Engineer: Which two sequences are we discussing?

Analyst: The target is 5-carboxymethyl-2-hydroxymuconate isomerase from Ferrimonas balearica, possibly one domain of it. The binder is a nanobody of 122 residues, numbered straight along the chain rather than by an antibody scheme.

Target: MPHLVLEYNEYLINDDALPGILTELHNSALASGEFSAGAIKVRALPVRQALVGGEPAPFAHLTLAILPGRNDATKDALSERLLETLHSVLPPVAAASVEIAELNHYRKWTAAD
Starting binder: EVQLQASGGGFVQPGGSLRLSCAASGATSGLSGAGWFRQAPGKEREFVSAIGLKGDGTHYYADSVKGRFTISRDNSKNTVYLQMNSLRAEDTATYYCAWTARRSPRSFEVYWGQGTQVTVSS

Structure prediction before any mutation:
């Protein structure tokens, strides 16, 4: 059930490049072996203005939201994998970070479950 | 810390050329990508160009500069260059170099130069 949410300064990524970037993030999450393909949800949120250290600066931040229960080693491996992918698909001059968020309460509607 | 020294700005007429350089020193382990941003008075800082570490370097350009600007790097000197040709008045800005470095399993940090002024005017 993972949600991957990319926040990024809108000047770093042309809209034409977004579909490919989202596909690479999906593929990276899938390649981890932790999720089924149909469960992975990826989206991007453009940020118009941002400060780093009080100054305008480029950044990208990826949140991977998952259910609780994975151990720290698994979460570390997921975050490291996704950081490498994020760095590879962006112009390599932005600050970049990945966060794992465990969802406290989560419900979804599915037809087959 | 990584310290960045940018140079090569100046005054030039439209159609002219300038070459910017930016050398990184200090804590240079983990250096990865490098590139250039610019900021004109009253505008937000915008991306210009970037180059990756691997191979002959992956090159990125903003649409407004494609075909006119060329980025390159010399890893033996930890220096990135921006060759700016066919300069236009709208290229007038302070140009800032940036370098990234891997500082943890979960982050790349960006380091900034002080900037160099490019003025394109007839």
């Amino acid at each position: 059930m993972p949600h991957l949410v990319l926040e990024y300064n809108e000047y770093l990524i042309n809209d034409d490049a977004l579909p490919g970037i989202l596909t690479e993030l999906h593929n990276s999450a899938l390649a981890s072996g932790e999720f089924s393909a149909g469960a992975i949800k990826v989206r991007a949120l453009p940020v118009r203005q941002a400060l780093v250290g009080g100054e305008p600066a480029p950044f990208a931040h990826l949140t991977l939201a998952i259910l609780p229960g994975r151990n720290d080693a698994t979460k570390d491996a997921l975050s490291e994998r996704l950081l490498e992918t994020l760095h590879s698909v962006l112009p390599p001059v932005a600050a970049a970070s990945v966060e794992i968020a465990e969802l406290n309460h989560y419900r979804k509607w599915t037809a087959a479950d | 810390e990584v310290q960045l020294q940018a140079s090569g700005g100046g005054f030039v007429q439209p159609g002219g050329s300038l070459r910017l350089s930016c050398a990184a020193s200090g804590a240079t382990s983990g250096l990865s990508g490098a590139g250039w941003f610019r900021q004109a008075p009253g505008k937000e800082r915008e991306f210009v160009s970037a180059i990756g570490l691997k191979g002959d370097g992956t090159h990125y350009y903003a649409d407004s500069v494609k075909g006119r600007f060329t980025i390159s790097r010399d890893n033996s000197k930890n220096t990135v260059y921006l060759q700016m040709n066919s300069l236009r008045a709208e290229d007038t800005a302070t140009y800032y170099c940036a370098w990234t470095a891997r500082r943890s399993p979960r982050s790349f940090e960006v380091y900034w130069g002080q900037g160099t002024q490019v003025t394109v005017s007839s």

Engineer: What does the binding site look like, and how firm is all this?

Analyst: Every structure and outcome here is computed; nobody has made or tested these binders, so all binding effects are predictions. On the target, helices present the acids D76, E80 and E84, plus L83 and H87. Beside them lie a greasy loop, L90 to A94, and a strand, A95 to V98. In the starting binder, CDR3 residues R102 and R106 form salt bridges with those acids, F108 packs on L83 and H87, and framework residues F37, F47 and Y60 cover the loop. This design is the first current lead.

Engineer: Trial one is T100I, in CDR3. What does the swap do?

Analyst: It is expected to hurt, so the current lead stays. T100 hydrogen-bonds to the backbone of the target's P92 and packs on its V93. Isoleucine has no side-chain group for that hydrogen bond, which may be the cost. The model gives no trustworthy placement for I100, so its new contacts are unknown.

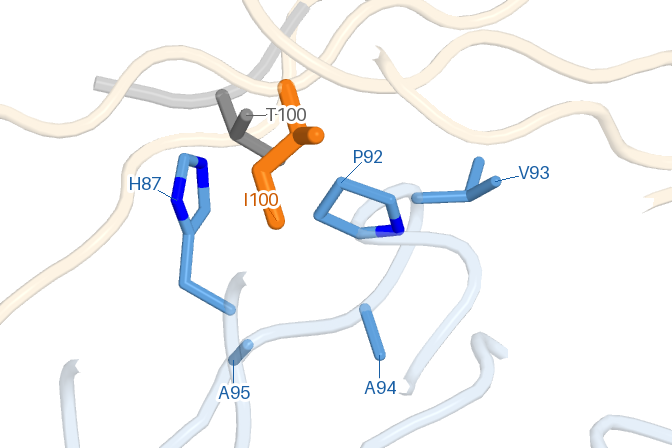
Close-up of T100I near the target's H87, P92, V93, A94 and A95, with the old side chain gray, the new one orange and the target's residues blue. Dashes in these pictures mark polar contacts in a single prediction; some don't hold up in repeat predictions, and the text doesn't count them.

Engineer: Next trial: G35N in CDR1, with T100N and F108I in CDR3.

Analyst: Predicted affinity falls, and none of the three is kept. G35 only grazes the target's V93, while T100 and F108 both make real contacts: T100 with P92 and V93, F108 with L83, H87 and, through its backbone, A96. Polar bulk at 35 may fit poorly beside that loop, but the variant's pose is unreliable and the trial can't say which swap does the harm.

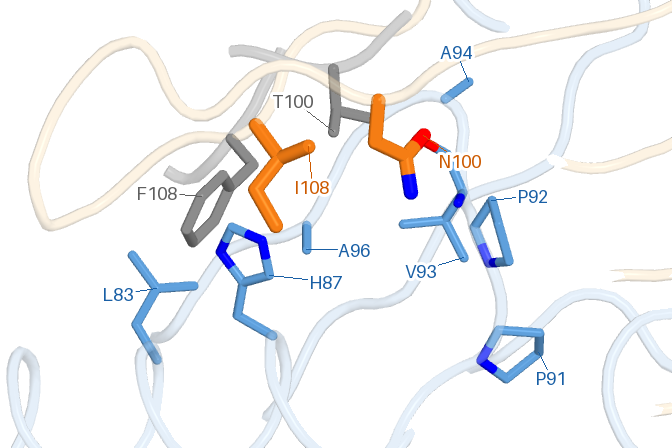
Close-up of T100N and F108I near the target's L83, H87, P91, P92, V93, A94 and A96.

Engineer: Now F108A alone. It cuts an aromatic ring down to a methyl group.

Analyst: It is predicted to be harmless, with no real change, so F108 stays in the current lead. That is surprising: A108 loses the packing on the target's L83 and H87, and the backbone hydrogen bond with A96 is no longer seen. Elsewhere, R102 gains a hydrogen bond to the target's H87 and A50 packs on P92, while S32 loses its bond to H87. These shifts may offset one another, but the contacts don't settle it.

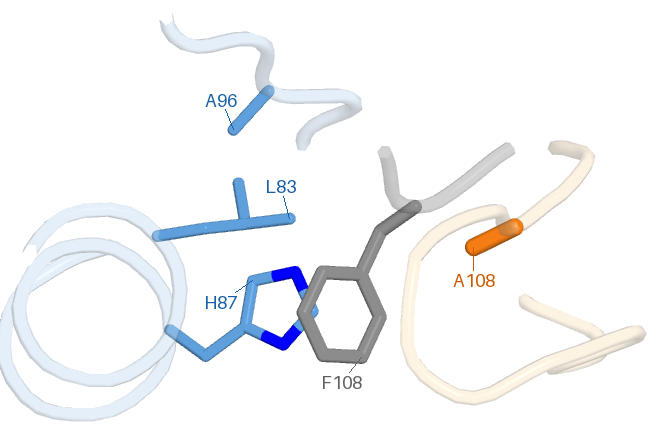
Close-up of F108A near the target's L83, H87 and A96.

Engineer: P105K puts a positive charge in CDR3, near acids. What happens?

Analyst: Predicted affinity hardly moves, and the current lead keeps P105. The proline lightly touches the target's E80 and L83; K105 packs on E80. Opposite charges should suit each other, yet no salt bridge appears, which may be why the gain is missing.

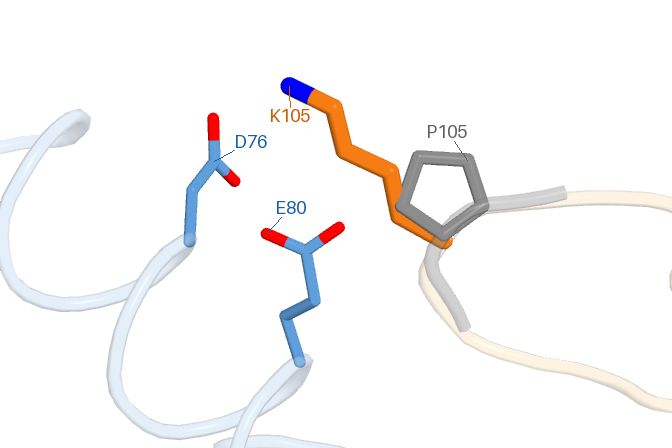
Close-up of P105K near the target's D76 and E80.

Engineer: The next trial joins G33N in CDR1, I51E in CDR2 and S107Q in CDR3.

Analyst: The combination is predicted to be harmful and is dropped. All three original residues touch the target only lightly: G33 at P92 and V93, I51 at P92, S107 at L83 and A96. Larger or charged polar groups probably sit badly against these mostly greasy surfaces. With no dependable pose, the blame can't be divided.

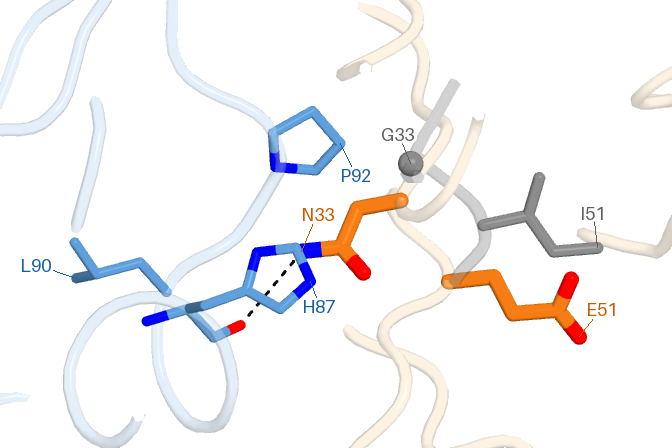
Close-up of G33N and I51E near the target's H87, L90 and P92.

Engineer: A34N is a single swap in CDR1. Is there room for it?

Analyst: Apparently not: the variant is predicted to bind more weakly, and A34 remains. This alanine just brushes the target's P92 and V93. Asparagine is bigger and more polar, a likely mismatch there, though its own contacts can't be read with confidence.

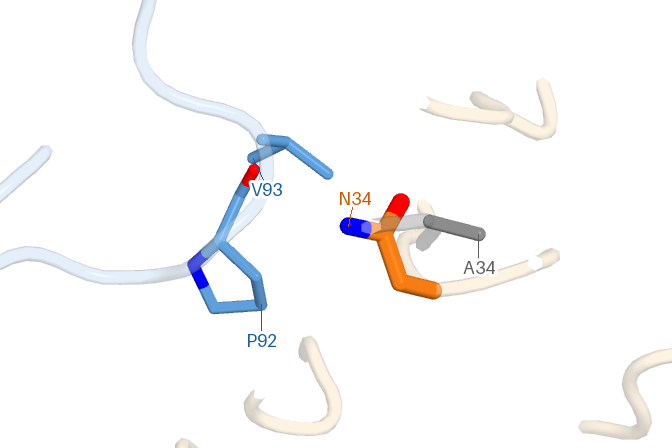
Close-up of A34N near the target's P92 and V93.

Engineer: What about G33M in CDR1 with S104D and P105T in CDR3?

Analyst: This set is expected to hurt, and the current lead is unchanged. G33 lies lightly against the target's P92 and V93, S104 has no steady contact, and P105 touches E80 and L83. Methionine is greasy but much larger than glycine, and an added aspartate could be repelled by nearby acids. Either might matter; the trial separates neither, and the pose is uncertain.

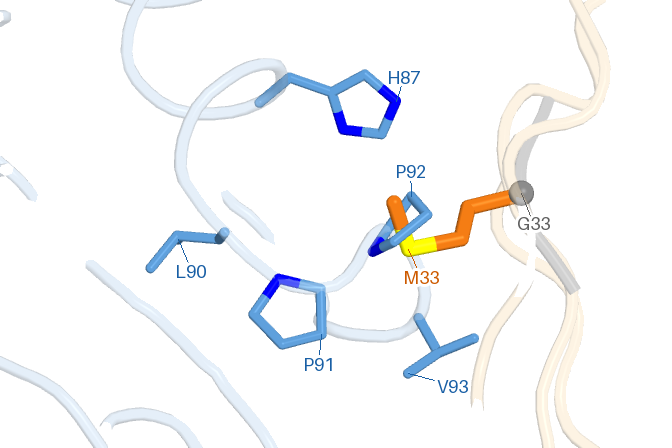
Close-up of G33M, laid onto the earlier design's pose, near the target's H87, L90, P91, P92 and V93.

Engineer: S107F offers a large aromatic in CDR3. Does it find something to pack on?

Analyst: Predicted affinity falls, so S107 stays. Serine makes slight contact with the target's L83 and A96. A ring is far bulkier and may not fit in so close a spot, but where F107 would go is unclear.

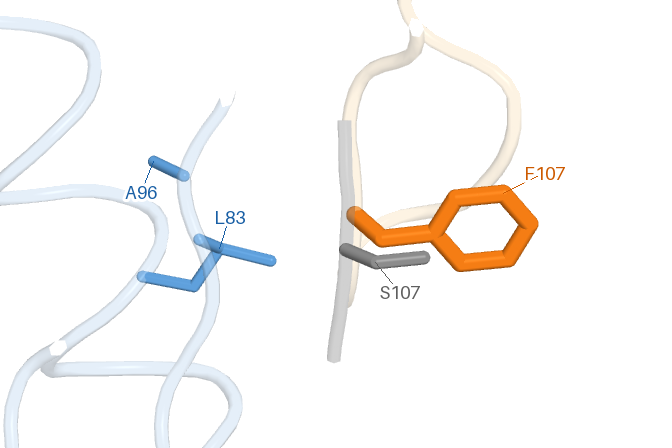
Close-up of S107F near the target's L83 and A96.

Engineer: Then A34F in CDR1, A50N in CDR2 and T100M in CDR3, together.

Analyst: Together they are predicted to be harmful, and all are rejected. A34 touches the target's P92 and V93 lightly, A50 packs on V93, and T100 packs there too while bonding to the backbone of P92. Methionine can't make T100's side-chain hydrogen bond, one plausible loss. The shares of F34 and N50 stay unknown, as the pose isn't reliable.

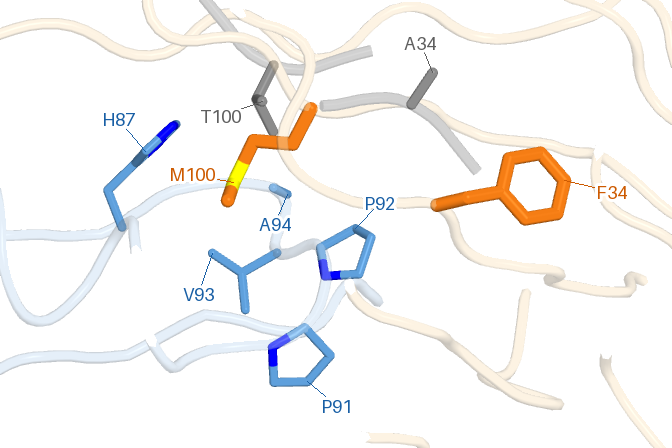
Close-up of A34F and T100M near the target's H87, P91, P92, V93 and A94.

Engineer: G33H tests position 33 in CDR1 by itself.

Analyst: The variant is predicted to bind more weakly, leaving G33 in place. Glycine skims the target's P92 and V93, and histidine's size is the likely problem. Again, the model can't place the new side chain securely.

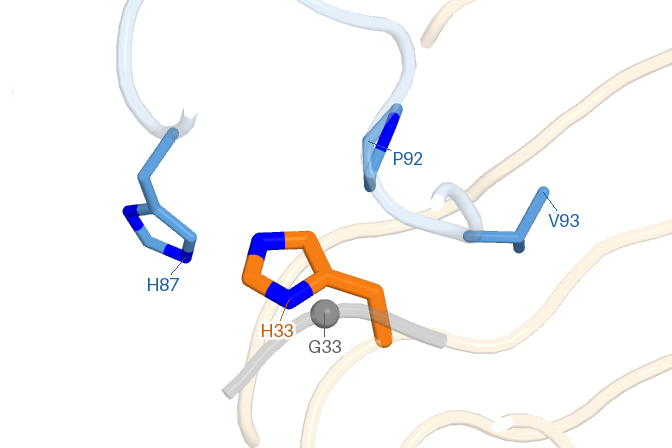
Close-up of G33H near the target's H87, P92 and V93.

Engineer: G52H brings a histidine into CDR2 instead. How does it fare?

Analyst: This swap is expected to help, and H52 joins the current lead. G52 barely reaches the target's P92. H52 packs on H87, S88 and P92 and hydrogen-bonds to the backbone of L90. A ring that can both pack and hydrogen-bond plausibly suits this mixed surface. Nearby, S32 now also packs on H87, A50 on P91 and T100 on P92.

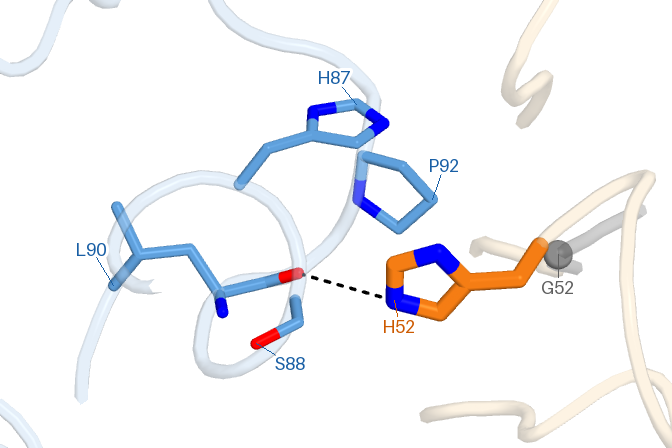
Close-up of G52H near the target's H87, S88, L90 and P92.

Engineer: On that design, the trial is A34G in CDR1 with A101R and P105I in CDR3.

Analyst: Predicted affinity rises, and all three swaps carry forward. G34 keeps the light touch on the target's P92 and V93, and R101, like A101, has no steady contact. I105 packs on D76 and E80, where P105 only grazed E80 and L83. That larger side chain may contribute, but the swaps aren't tested apart.

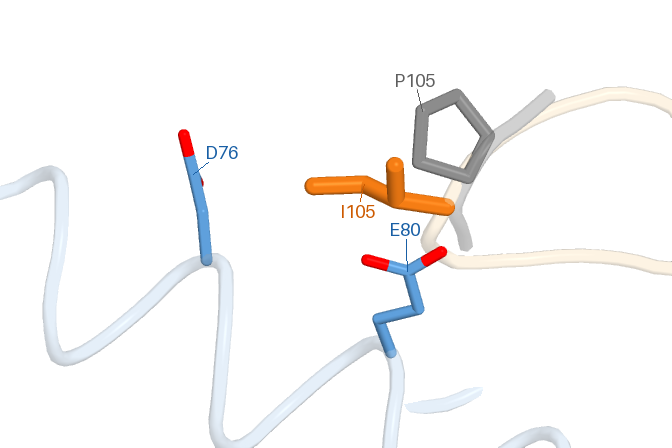
Close-up of P105I near the target's D76 and E80.

Engineer: V110I adds one carbon near the end of CDR3. Does it count?

Analyst: Not noticeably: it is predicted to be harmless, and V110 is retained. V110 packs on the target's A94, and I110 reaches P58 and V93 as well. The extra greasy contact seems to add little, and the contacts don't show why.

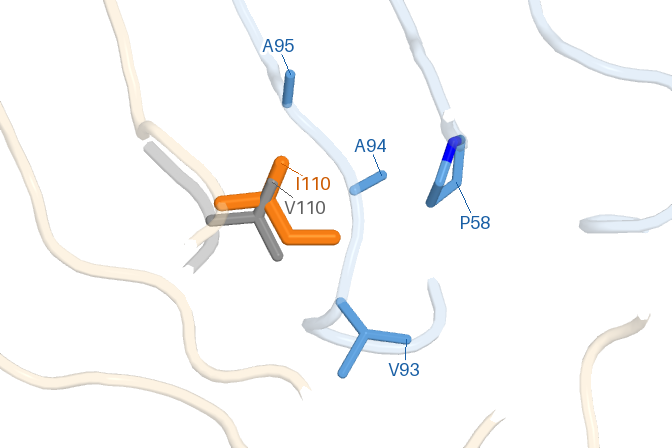
Close-up of V110I near the target's P58, V93, A94 and A95.

Engineer: Now three CDR3 swaps: R102K, R103V and S107A.

Analyst: The trio is predicted to be helpful and becomes part of the current lead. K102 keeps the salt bridges to the target's E80 and E84, though it loses R102's packing on L83. Position 103 has no steady contact before or after. A107 lightly touches L83, A96 and S97, where S107 packed on S97. A small nonpolar residue may suit that spot, but credit can't be assigned.

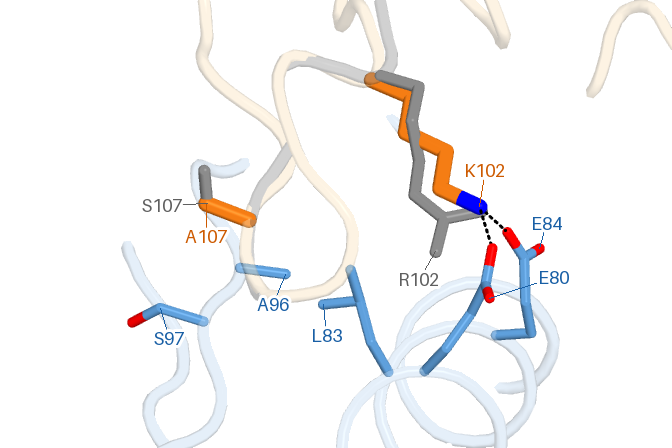
Close-up of R102K and S107A near the target's E80, L83, E84, A96 and S97.

Engineer: S32G removes a CDR1 side chain that hydrogen-bonds to the target's H87. What is the effect?

Analyst: The variant is predicted to bind more tightly, so G32 is carried forward. Serine's bond to H87 is gone, and glycine only brushes H87 and P92. Meanwhile H52 gains a hydrogen bond to the backbone of the target's S88, and K102 packs on E80 and E84. Those gains may outweigh the loss.

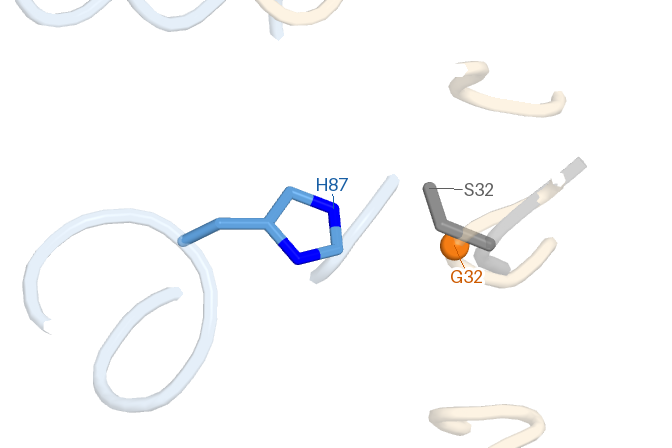
Close-up of S32G near the target's H87.

Engineer: And K102R, I105R and R106D, all in CDR3?

Analyst: Predicted affinity falls sharply, and the current lead stands. R102 keeps a salt bridge to the target's E84 but not E80, while R105 gains one to D76. D106 loses the salt bridge R106 made with D76, leaving hydrogen bonds to S79 and, through its backbone, V98. Placing an acid near an acid is a likely cause, though the three swaps come together.

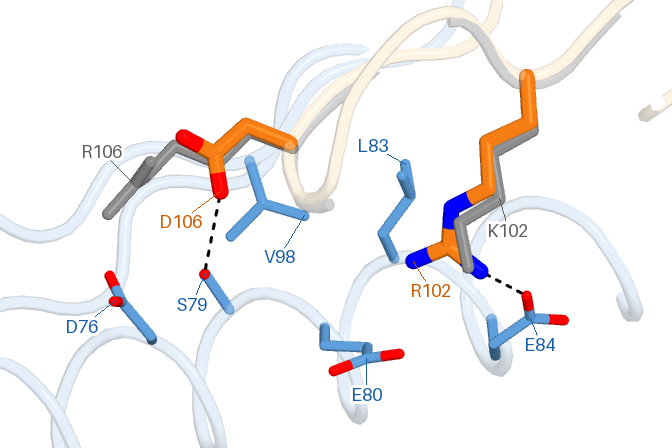
Close-up of K102R and R106D near the target's D76, S79, E80, L83, E84 and V98.

Engineer: So which design comes out on top?

Analyst: The one with S32G, A34G, G52H, A101R, R102K, R103V, P105I and S107A. It is predicted to bind far more tightly than the starting design, and its modelled interface is confident.

Final binder: EVQLQASGGGFVQPGGSLRLSCAASGATSGLGGGGWFRQAPGKEREFVSAIHLKGDGTHYYADSVKGRFTISRDNSKNTVYLQMNSLRAEDTATYYCAWTRKVSIRAFEVYWGQGTQVTVSS

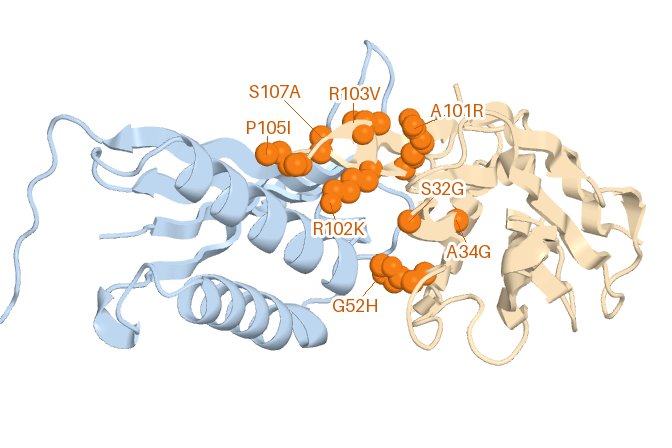
The whole final complex, with the target pale blue, the binder pale orange and the side chains that differ from the start shown as orange spheres.

Engineer: What does this target want from a binder?

Analyst: The predictions favor positive charge facing the target's acids: K102 toward E80 and E84, and R106 toward D76. Avoid an acid at 106, though that warning comes from a combined trial. Lysine and arginine both bridge at 102, and their ranking isn't isolated.

Against the L90 to A94 loop, they favor keeping F37, F47, A50 and Y60 as the greasy cover, and T100 for its hydrogen bond to P92's backbone. H52 is the clearest single gain, combining packing with hydrogen bonds.

Keep 33 as glycine, since every larger residue tried there sits in a losing trial, and H33 loses alone. Keep 34 and 107 small: N34 and F107 each hurt alone, while G34 and A107 appear only in winning combinations. Glycine at 32 helps by itself.

At 105, isoleucine's packing looks useful but is unproven alone, and lysine brings no gain. F108 makes broad contact, yet alanine is tolerated there, so don't assume the ring is essential.